# Mutating an antibody Fv against a plasmid stabilization protein

Target, plasmid stabilization protein from Stenotrophomonas (residues unprefixed): MAWGRQAIEDRARQLVSAFERAVTLPDPHLFAAALARDNAIESEGDALDGAALYRLDAIKGTFLYATRDGRYLIAYQRTGNDVHIDRVLPTRRHSDGI

Starting Fv (heavy chain H:, light chain L:, each numbered sequentially): VH: QVQLQQSGAELVRPGTSVKISCKASGYIGDNYNMGWVKQRPGHGLEWIGDILFFVSFANYNEKFKGKATLTADTSSSTAYMQLSSLTSEDSAVYFCATEYNGYGYWGQGTTLTVSS VL: DIQMTQSSSSFSVSLGDRTTITCKASEDIYADLAWFQQKPGNAPRLLISGTTSLATGVPSRFSGSGSGKDYTLSITSLQTEDVATYYCQQFDSVPLTFGGGTKLEIK

Structure prediction before any mutation:
């Protein structure tokens, strides 16, 4: 299990954005929520290491896992039992509705 | 200036399928999605789902799973929504929409009439 | 699903008055709330994203506020072009959901 540089940067951008919103509104609760969500992202990403079982999608070299809260996609690759997490992407657009 | 251009109005029979297109002109970012919204008179707005262009990943409102299928063609900057097994409940105006850099972009709407 | 409630379906207001439109979520939406304006025959128009962020090209007489479950759109000096239906939308959780709309009318 390895978290790639871009995935770490993706997670960091979410936290920085939440911090900026928490200060600007202000609402410190927004940053606390973002930290809790990042902990969940880390936990769910770390659990992909046990998903050697996920080899069934050898159809493509890159796999997508939607986090349990539905907010993020974890993009990863597998080589044998090794998992490398490439990206953490929002499942929904930027900061607007629709 | 970015614009979303949807395909024209459709008059179709129940039990058939229709595919609505939404073409983006201009640049709307590298990491954009296209949302789809249904509006019937007196029923407000319903979110159908959205699709992320670069990974072709779609989120659906559970209510529309099996009814709507979202696809995208990145080379033409066009999103598609196919509606299947049409009934009169599917008669509505359908909009595509996206956001980029604080701008909200909406297509002009596509009116679908399902008539027996 | 998160239910979005706009308590009034319509308001009658005078030109130049200040008015507010409220929107209540059934659970915390973490300020992931947008406001849209729609006039008959047109697509909706984004007014405000993220509770307070005014979309580009939207007049400054529009403003938004709120936190938790309770959100407000304010228009400080109502103009004739502001006669429309206003929708809130949460984008915190799938499915994204809209309020039922609030129609502003003159008089």
């Amino acid at each position: 299990m390895a978290w790639g540089r871009q995935a770490i940067e993706d997670r960091a951008r979410q936290l920085v954005s939440a911090f900026e919103r928490a200060v600007t509104l202000p609402d410190p609760h927004l940053f606390a929520a973002a930290l809790a969500r990042d902990n969940a992202i880390e936990s769910e990403g770390d659990a992909l290491d046990g998903a050697a079982l996920y080899r069934l999608d050898a159809i493509k070299g890159t796999f997508l896992y939607a986090t349990r809260d539905g907010r993020y996609l974890i993009a990863y690759q597998r080589t044998g039992n090794d998992v490398h997490i490439d990206r953490v992407l929002p499942t929904r657009r930027h900061s607007d509705g629709i | 200036q970015v614009q979303l251009q949807q395909s024209g109005a459709e008059l179709v029979r129940p039990g058939t399928s229709v595919k609505i297109s939404c073409k983006a002109s201009g640049y709307i970012g590298d990491n954009y999605n296209m949302g789809w919204v249904k509006q019937r008179p007196g029923h407000g707005l319903e979110w159908i789902g959205d699709i992320l262009f670069f990974v072709s990943f779609a989120n659906y409102n559970e209510k529309f799973k099996g009814k709507a299928t979202l696809t995208a063609d990145t080379s033409s900057s066009t999103a598609y929504m196919q509606l299947s097994s049409l009934t009169s409940e599917d008669s509505a105006v359908y909009f595509c929409a996206t956001e980029y850099n604080g701008y909200g972009y909406w297509g002009q709407g596509t009116t679908l009439t399902v008539s027996s | 699903d998160i239910q979005m409630t706009q308590s009034s379906s319509s308001f009658s207001v005078s030109l130049g008055d200040r008015t507010t439109i409220t929107c209540k979520a059934s659970e915390d939406i973490y300020a992931d709330l947008a406001w849209f304006q729609q006039k008959p025959g047109n697509a909706p128009r984004l007014l405000i994203s993220g509770t307070t962020s005014l979309a580009t090209g939207v007049p400054s007489r529009f403003s938004g506020s709120g936190s938790g479950k309770d959100y407000t759109l304010s228009i400080t000096s109502l103009q004739t072009e502001d006669v429309a239906t206003y929708y809130c939308q949460q984008f915190d959780s799938v499915p994204l959901t809209f309020g039922g709309g609030t129609k502003l009318e003159i008089k």

All structures and outcomes here are computed predictions, untested by experiment.

## 1. H:N59H

H:N59H is likely, relative to the starting template, very detrimental to binding. In CDR-H2, H:Asn59 hydrogen-bonds to the backbone of target Thr91. The mutant cannot be placed reliably, so a poor fit of the larger ring is only an inference.

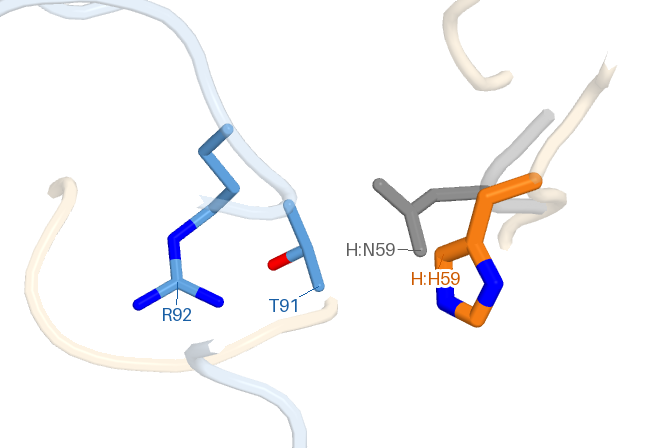
H:N59H overlaid on the template pose near Thr91 and Arg92, with the old side chain gray, the new orange and target residues blue. The close-ups each come from a single predicted structure, whose polar contacts are dashed; some don't hold up in repeat predictions, and the text doesn't count them.

## 2. H:F57G + L:D32W

H:F57G + L:D32W, in CDR-H2 and CDR-L1, is predicted to strongly disfavor binding. H:Phe57 rests against Leu73 and Thr91, while L:Asp32 forms a salt bridge with Arg21. No dependable pose emerges, and losing either the ring or the charge could be responsible.

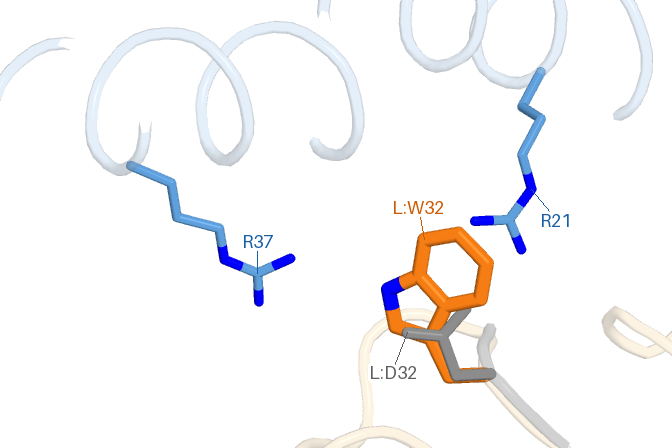
L:D32W overlaid on the template pose beside Arg21 and Arg37.

## 3. L:T52A

The L:T52A substitution enhances predicted affinity and enters the template. In CDR-L2, threonine packs against Leu25, whereas alanine only grazes it. Elsewhere, L:Phe91 gains contact with His94. The smaller side chain may let the light chain settle more favorably.

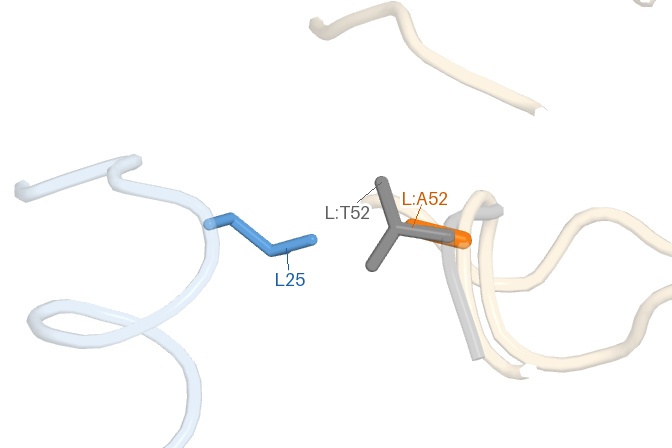
L:T52A beside target Leu25.

## 4. H:F57Y + L:D32E

Mutant H:F57Y + L:D32E, modelled against the target, gains affinity and becomes the template. H:Tyr57 keeps the phenylalanine's contacts with Ala66, Leu73 and Thr91. L:Glu32 retains the Arg21 salt bridge and adds hydrogen bonds to the backbone and side chain of Ser95.

New hydrogen bonds also join the L:Gly50 backbone to Arg21 and L:Ser93 to Arg71, while L:Phe91 and L:Leu96 lose interactions with Arg92. Glutamate's longer reach is a plausible cause, but neither mutation is tested alone.

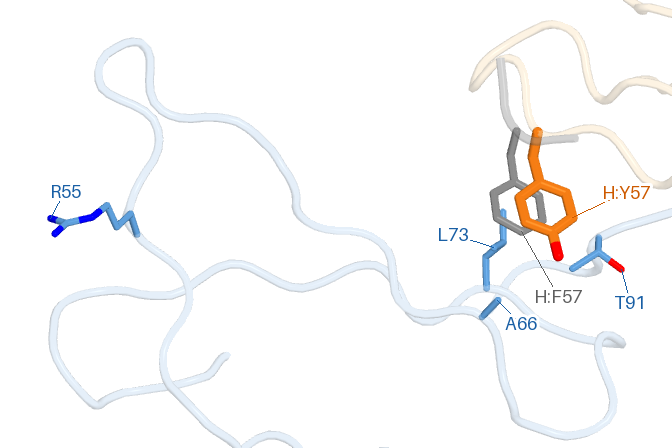
H:F57Y among Arg55, Ala66, Leu73 and Thr91.

## 5. H:F54L + H:A58V

H:F54L + H:A58V is likely beneficial for binding, and both mutations are carried forward. Neither CDR-H2 position touches the target consistently, before or after. Nearby H:Val55 gains packing against Leu56, while L:Tyr30 loses Leu30 and L:Ser93 loses its bond to Arg71. The effect may be indirect, through the shape of the loop.

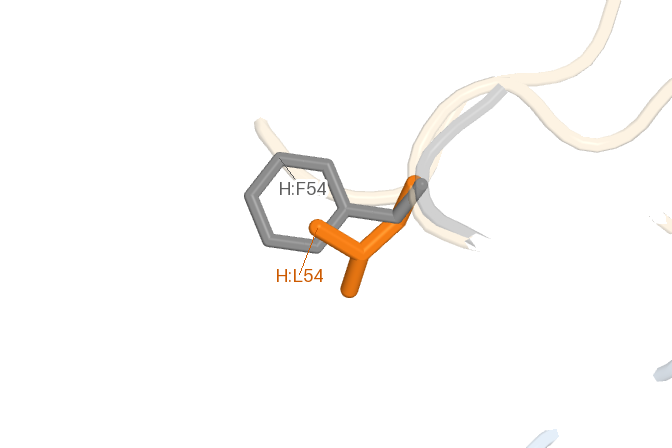
H:F54L, with no target residue near enough to draw.

## 6. H:E99Y + L:Y30W

H:E99Y + L:Y30W is expected to strongly disfavor binding. In CDR-H3, H:Glu99 forms a salt bridge with Arg93, whereas tyrosine lies against His94 and Ser95. In CDR-L1, L:Trp30 preserves packing with His29 and Ala33, but hydrogen bonds from L:Asp28 to His29 and L:Glu32 to Ser95 disappear. New contacts elsewhere apparently fail to offset these polar losses.

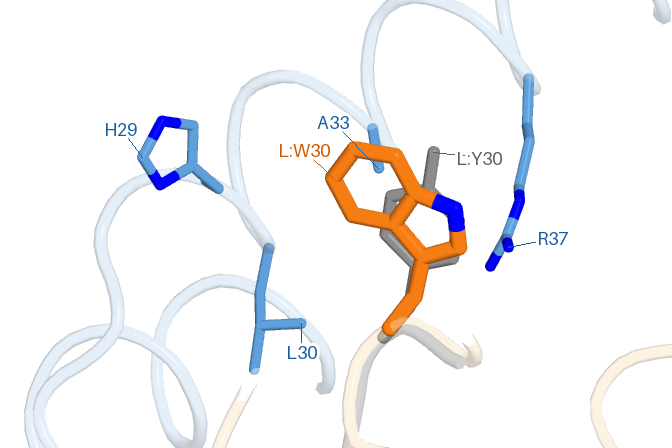
L:Y30W near His29, Leu30, Ala33 and Arg37.

## 7. H:L52Q + L:Y30H

The H:L52Q + L:Y30H substitutions sharply reduce predicted affinity. H:Leu52 in CDR-H2 contacts Thr91, while glutamine meets Leu89 instead. L:His30 gives up the tyrosine's hold on helical His29 and Ala33, merely brushing Leu30. The pose shifts and H:Asn59 loses its Thr91 bond. Both replacements are more polar, which may suit these packing sites poorly.

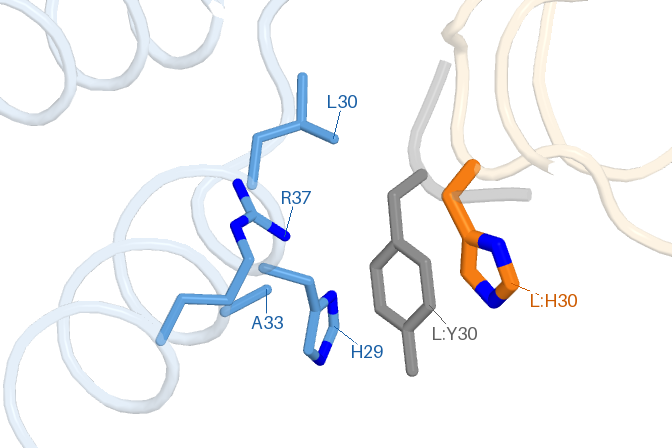
L:Y30H near His29, Leu30, Ala33 and Arg37.

## 8. H:N59Y + L:L96I

Mutant H:N59Y + L:L96I shows a computed loss in affinity. H:Tyr59 replaces the hydrogen bond to Thr91 with packing, and in CDR-L3, L:Ile96 loses leucine's faint contact with Arg92. The binder moves, gaining a salt bridge from L:Glu32 to Arg92 but losing that from H:Glu99 to Arg93. Packing may be a poor substitute for a directional bond.

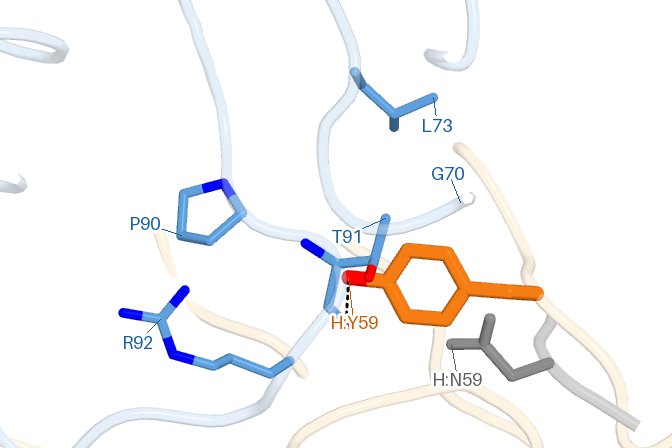
H:N59Y with Leu73, Pro90, Thr91 and Arg92.

## 9. L:F91W

L:F91W is likely, relative to the template, very detrimental to binding. L:Phe91 in CDR-L3 lies against Arg93 and His94. Tryptophan contacts His94 and Ser95 and adds a backbone hydrogen bond to Arg92, but L:Glu32 no longer packs against Ser95. The bulkier ring may crowd this loop while giving up useful contact with Arg93.

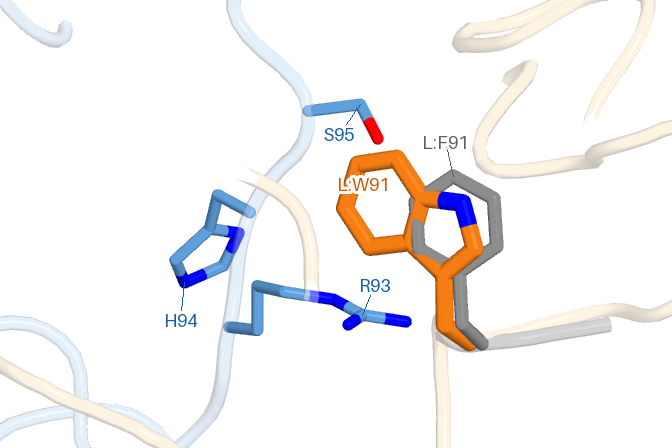
L:F91W beside Arg93, His94 and Ser95.

## 10. H:N59L + H:E99R

H:N59L + H:E99R within the binding region is predicted to strongly disfavor binding. Leucine cannot make asparagine's hydrogen bond to Thr91, and arginine puts a positive charge where glutamate pairs with Arg93. Repulsion is plausible, though there is no trustworthy pose to examine.

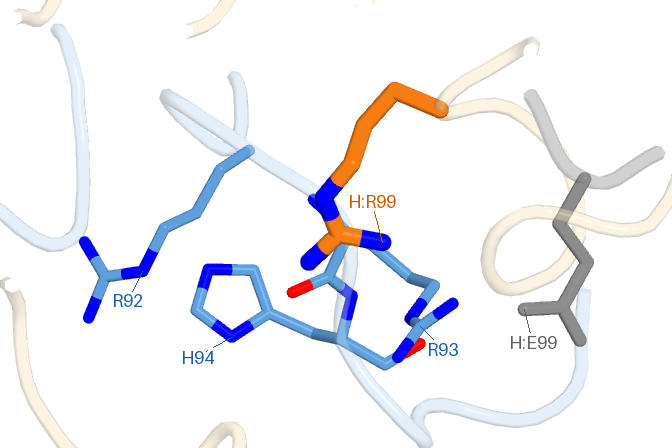
H:E99R overlaid on the template pose near Arg92, Arg93 and His94.

## 11. L:F91Q + L:D92W

The L:F91Q + L:D92W substitutions greatly reduce modelled affinity. L:Gln91 loses the ring's packing with Arg93 and His94. L:Trp92 still touches Arg37 and Arg71 but lacks aspartate's salt bridges to them. H:Glu99 and L:Gln89 also lose their bonds to Arg93. This basic patch probably needs charge pairing as well as surface contact.

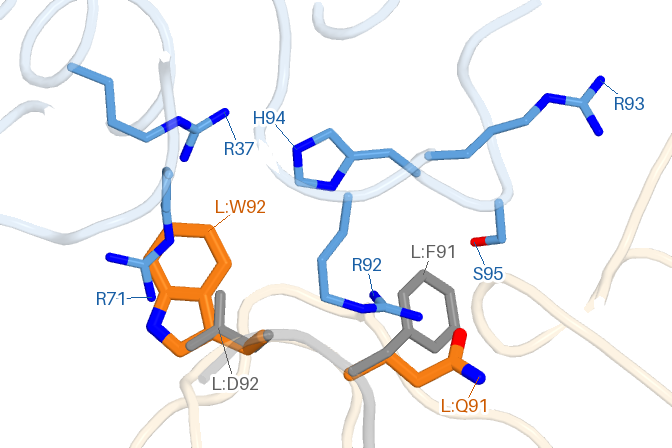
L:F91Q + L:D92W among Arg37, Arg71 and Arg92 through Ser95.

## 12. L:G50L

Mutant L:G50L, modelled against the target, loses affinity. In CDR-L2, glycine's backbone hydrogen bond to Arg21 gives way to leucine packing. L:Ala31 also loses its backbone bond to Arg21, and L:Glu32 exchanges its Ser95 hydrogen bonds for a salt bridge with Arg37. A side chain here seems to disturb the neighboring polar network.

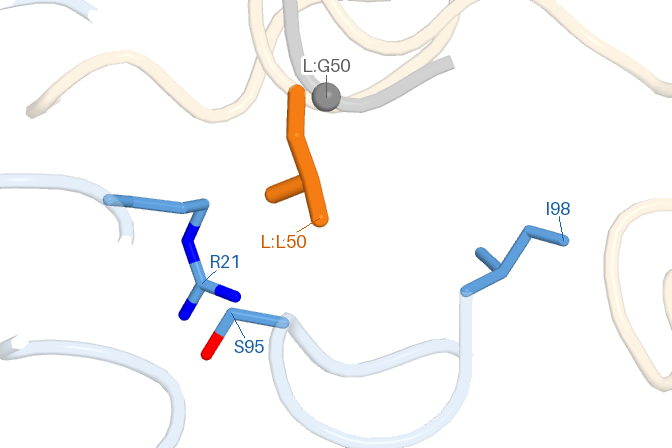
L:G50L near Arg21, Ser95 and Ile98.

## 13. H:L52K + L:G50N

H:L52K + L:G50N is likely detrimental to binding. H:Lys52 keeps Thr91, reaches Leu73 and hydrogen-bonds to the Pro90 backbone. L:Asn50 keeps the backbone bond to Arg21 and adds packing. However, the binder repositions, breaking the L:Glu32 bonds to Ser95 and the H:Val55 contact with Leu56, which may outweigh the local gains.

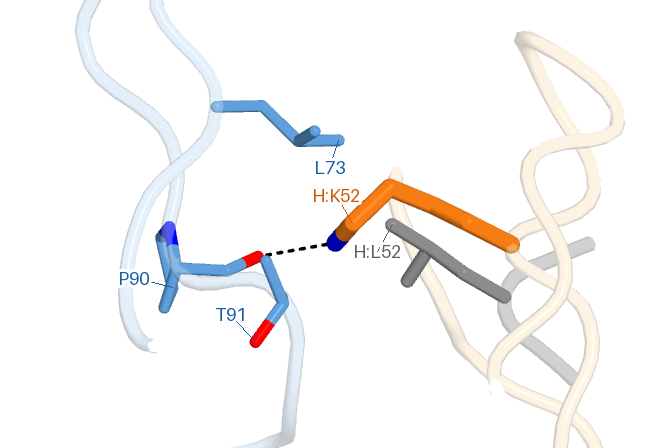
H:L52K beside Leu73, Pro90 and Thr91.

## 14. H:D50Y + L:Y30R

H:D50Y + L:Y30R is expected to strongly disfavor binding. H:Asp50 in CDR-H2 only skims Thr91 and Arg92, while L:Tyr30 covers His29 and Ala33. The mutant's placement is uncertain, but removing an acid and adding a base probably suits this arginine-rich surface badly.

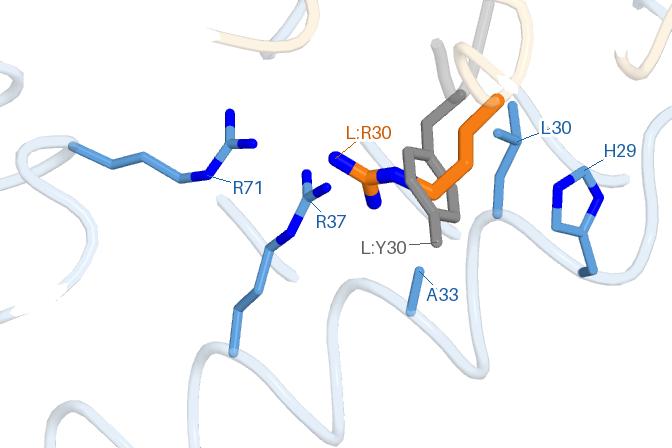
L:Y30R overlaid on the template pose near His29, Ala33, Arg37 and Arg71.

## 15. H:N31D + H:S56G

The H:N31D + H:S56G substitutions reduce predicted affinity. In CDR-H1, H:Asn31 grazes Leu89, whereas aspartate forms a salt bridge and a backbone hydrogen bond with Arg93. Neither H:Ser56 nor its replacement makes steady contact. The pose changes, with H:Glu99 losing Arg93 and H:Val55 losing Leu56, so the new bridge appears to replace an existing one.

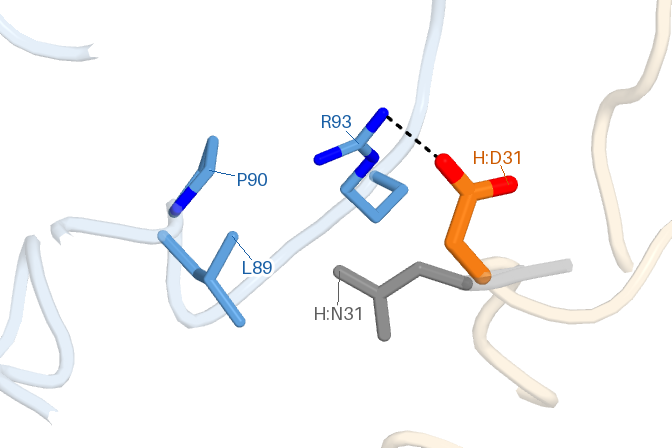
H:N31D beside Leu89, Pro90 and Arg93.

## 16. H:N59D + L:Y30Q

Mutant H:N59D + L:Y30Q shows a large computed loss in affinity. H:Asp59, lacking asparagine's side-chain donor, loses the Thr91 backbone bond. L:Gln30 leaves His29 and Ala33 to hydrogen-bond with Arg37. In the altered pose, Arg93 pairs with H:Asp50 instead of H:Glu99. Either mutation could drive the rearrangement.

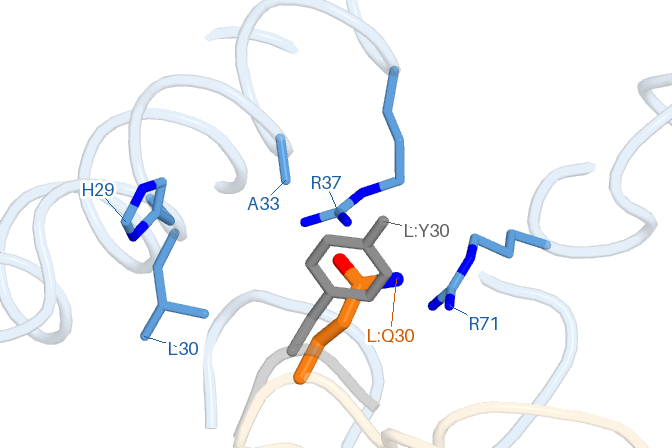
L:Y30Q near His29, Ala33, Arg37 and Arg71.

## 17. L:Y30F + L:G50D

L:Y30F + L:G50D is likely, relative to the template, detrimental to binding. L:Phe30 preserves contact with His29 and Ala33, and L:Asp50 swaps the backbone bond to Arg21 for a salt bridge. L:Glu32 loses its Ser95 bonds, as with the other L:Gly50 replacements, although the missing tyrosine hydroxyl may also matter.

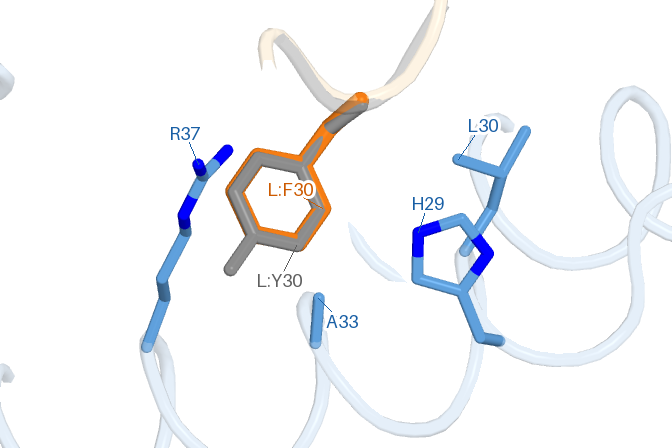
L:Y30F near His29, Leu30, Ala33 and Arg37.

## Final design

The best design is mutant 5, carrying H:F54L + H:F57Y + H:A58V + L:D32E + L:T52A. It is predicted to bind far better than the start, with moderate confidence in the interface.

Final sequence: VH: QVQLQQSGAELVRPGTSVKISCKASGYIGDNYNMGWVKQRPGHGLEWIGDILFLVSYVNYNEKFKGKATLTADTSSSTAYMQLSSLTSEDSAVYFCATEYNGYGYWGQGTTLTVSS VL: DIQMTQSSSSFSVSLGDRTTITCKASEDIYAELAWFQQKPGNAPRLLISGTASLATGVPSRFSGSGSGKDYTLSITSLQTEDVATYYCQQFDSVPLTFGGGTKLEIK

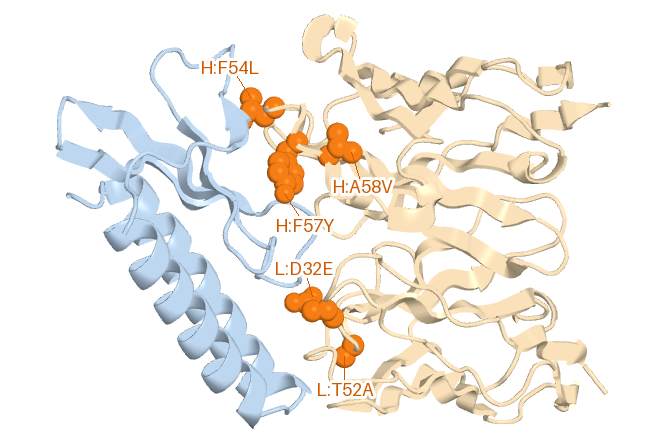
The final complex, with the target pale blue, the binder pale orange and side chains that differ from the start as orange spheres.

## What this target wants

The predictions favor well-placed acids facing the target's arginines: L:Asp92 with Arg37 and Arg71, and H:Glu99 with Arg93. They favor single aromatic rings for packing, with L:Tyr30 on His29 and Ala33, L:Phe91 on Arg93 and His94, and H:Tyr57 on Ala66, Leu73 and Thr91. Aliphatic H:Leu52 and H:Val55 add contact with Thr91 and Leu56, respectively.

The preferred hydrogen bonds run from the H:Asn59 amide to the Thr91 backbone, from L:Glu32 to Ser95, and from the L:Ala31 and L:Gly50 backbones to Arg21. Small residues are favored at L:50 and L:52.

Single mutations argue against histidine at H:59, tryptophan at L:91 and leucine at L:50. Paired mutations suggest, less directly, avoiding added positive charge, loss of the acids and replacement of L:Tyr30. New contacts that displace the established polar network tend to lower predicted affinity.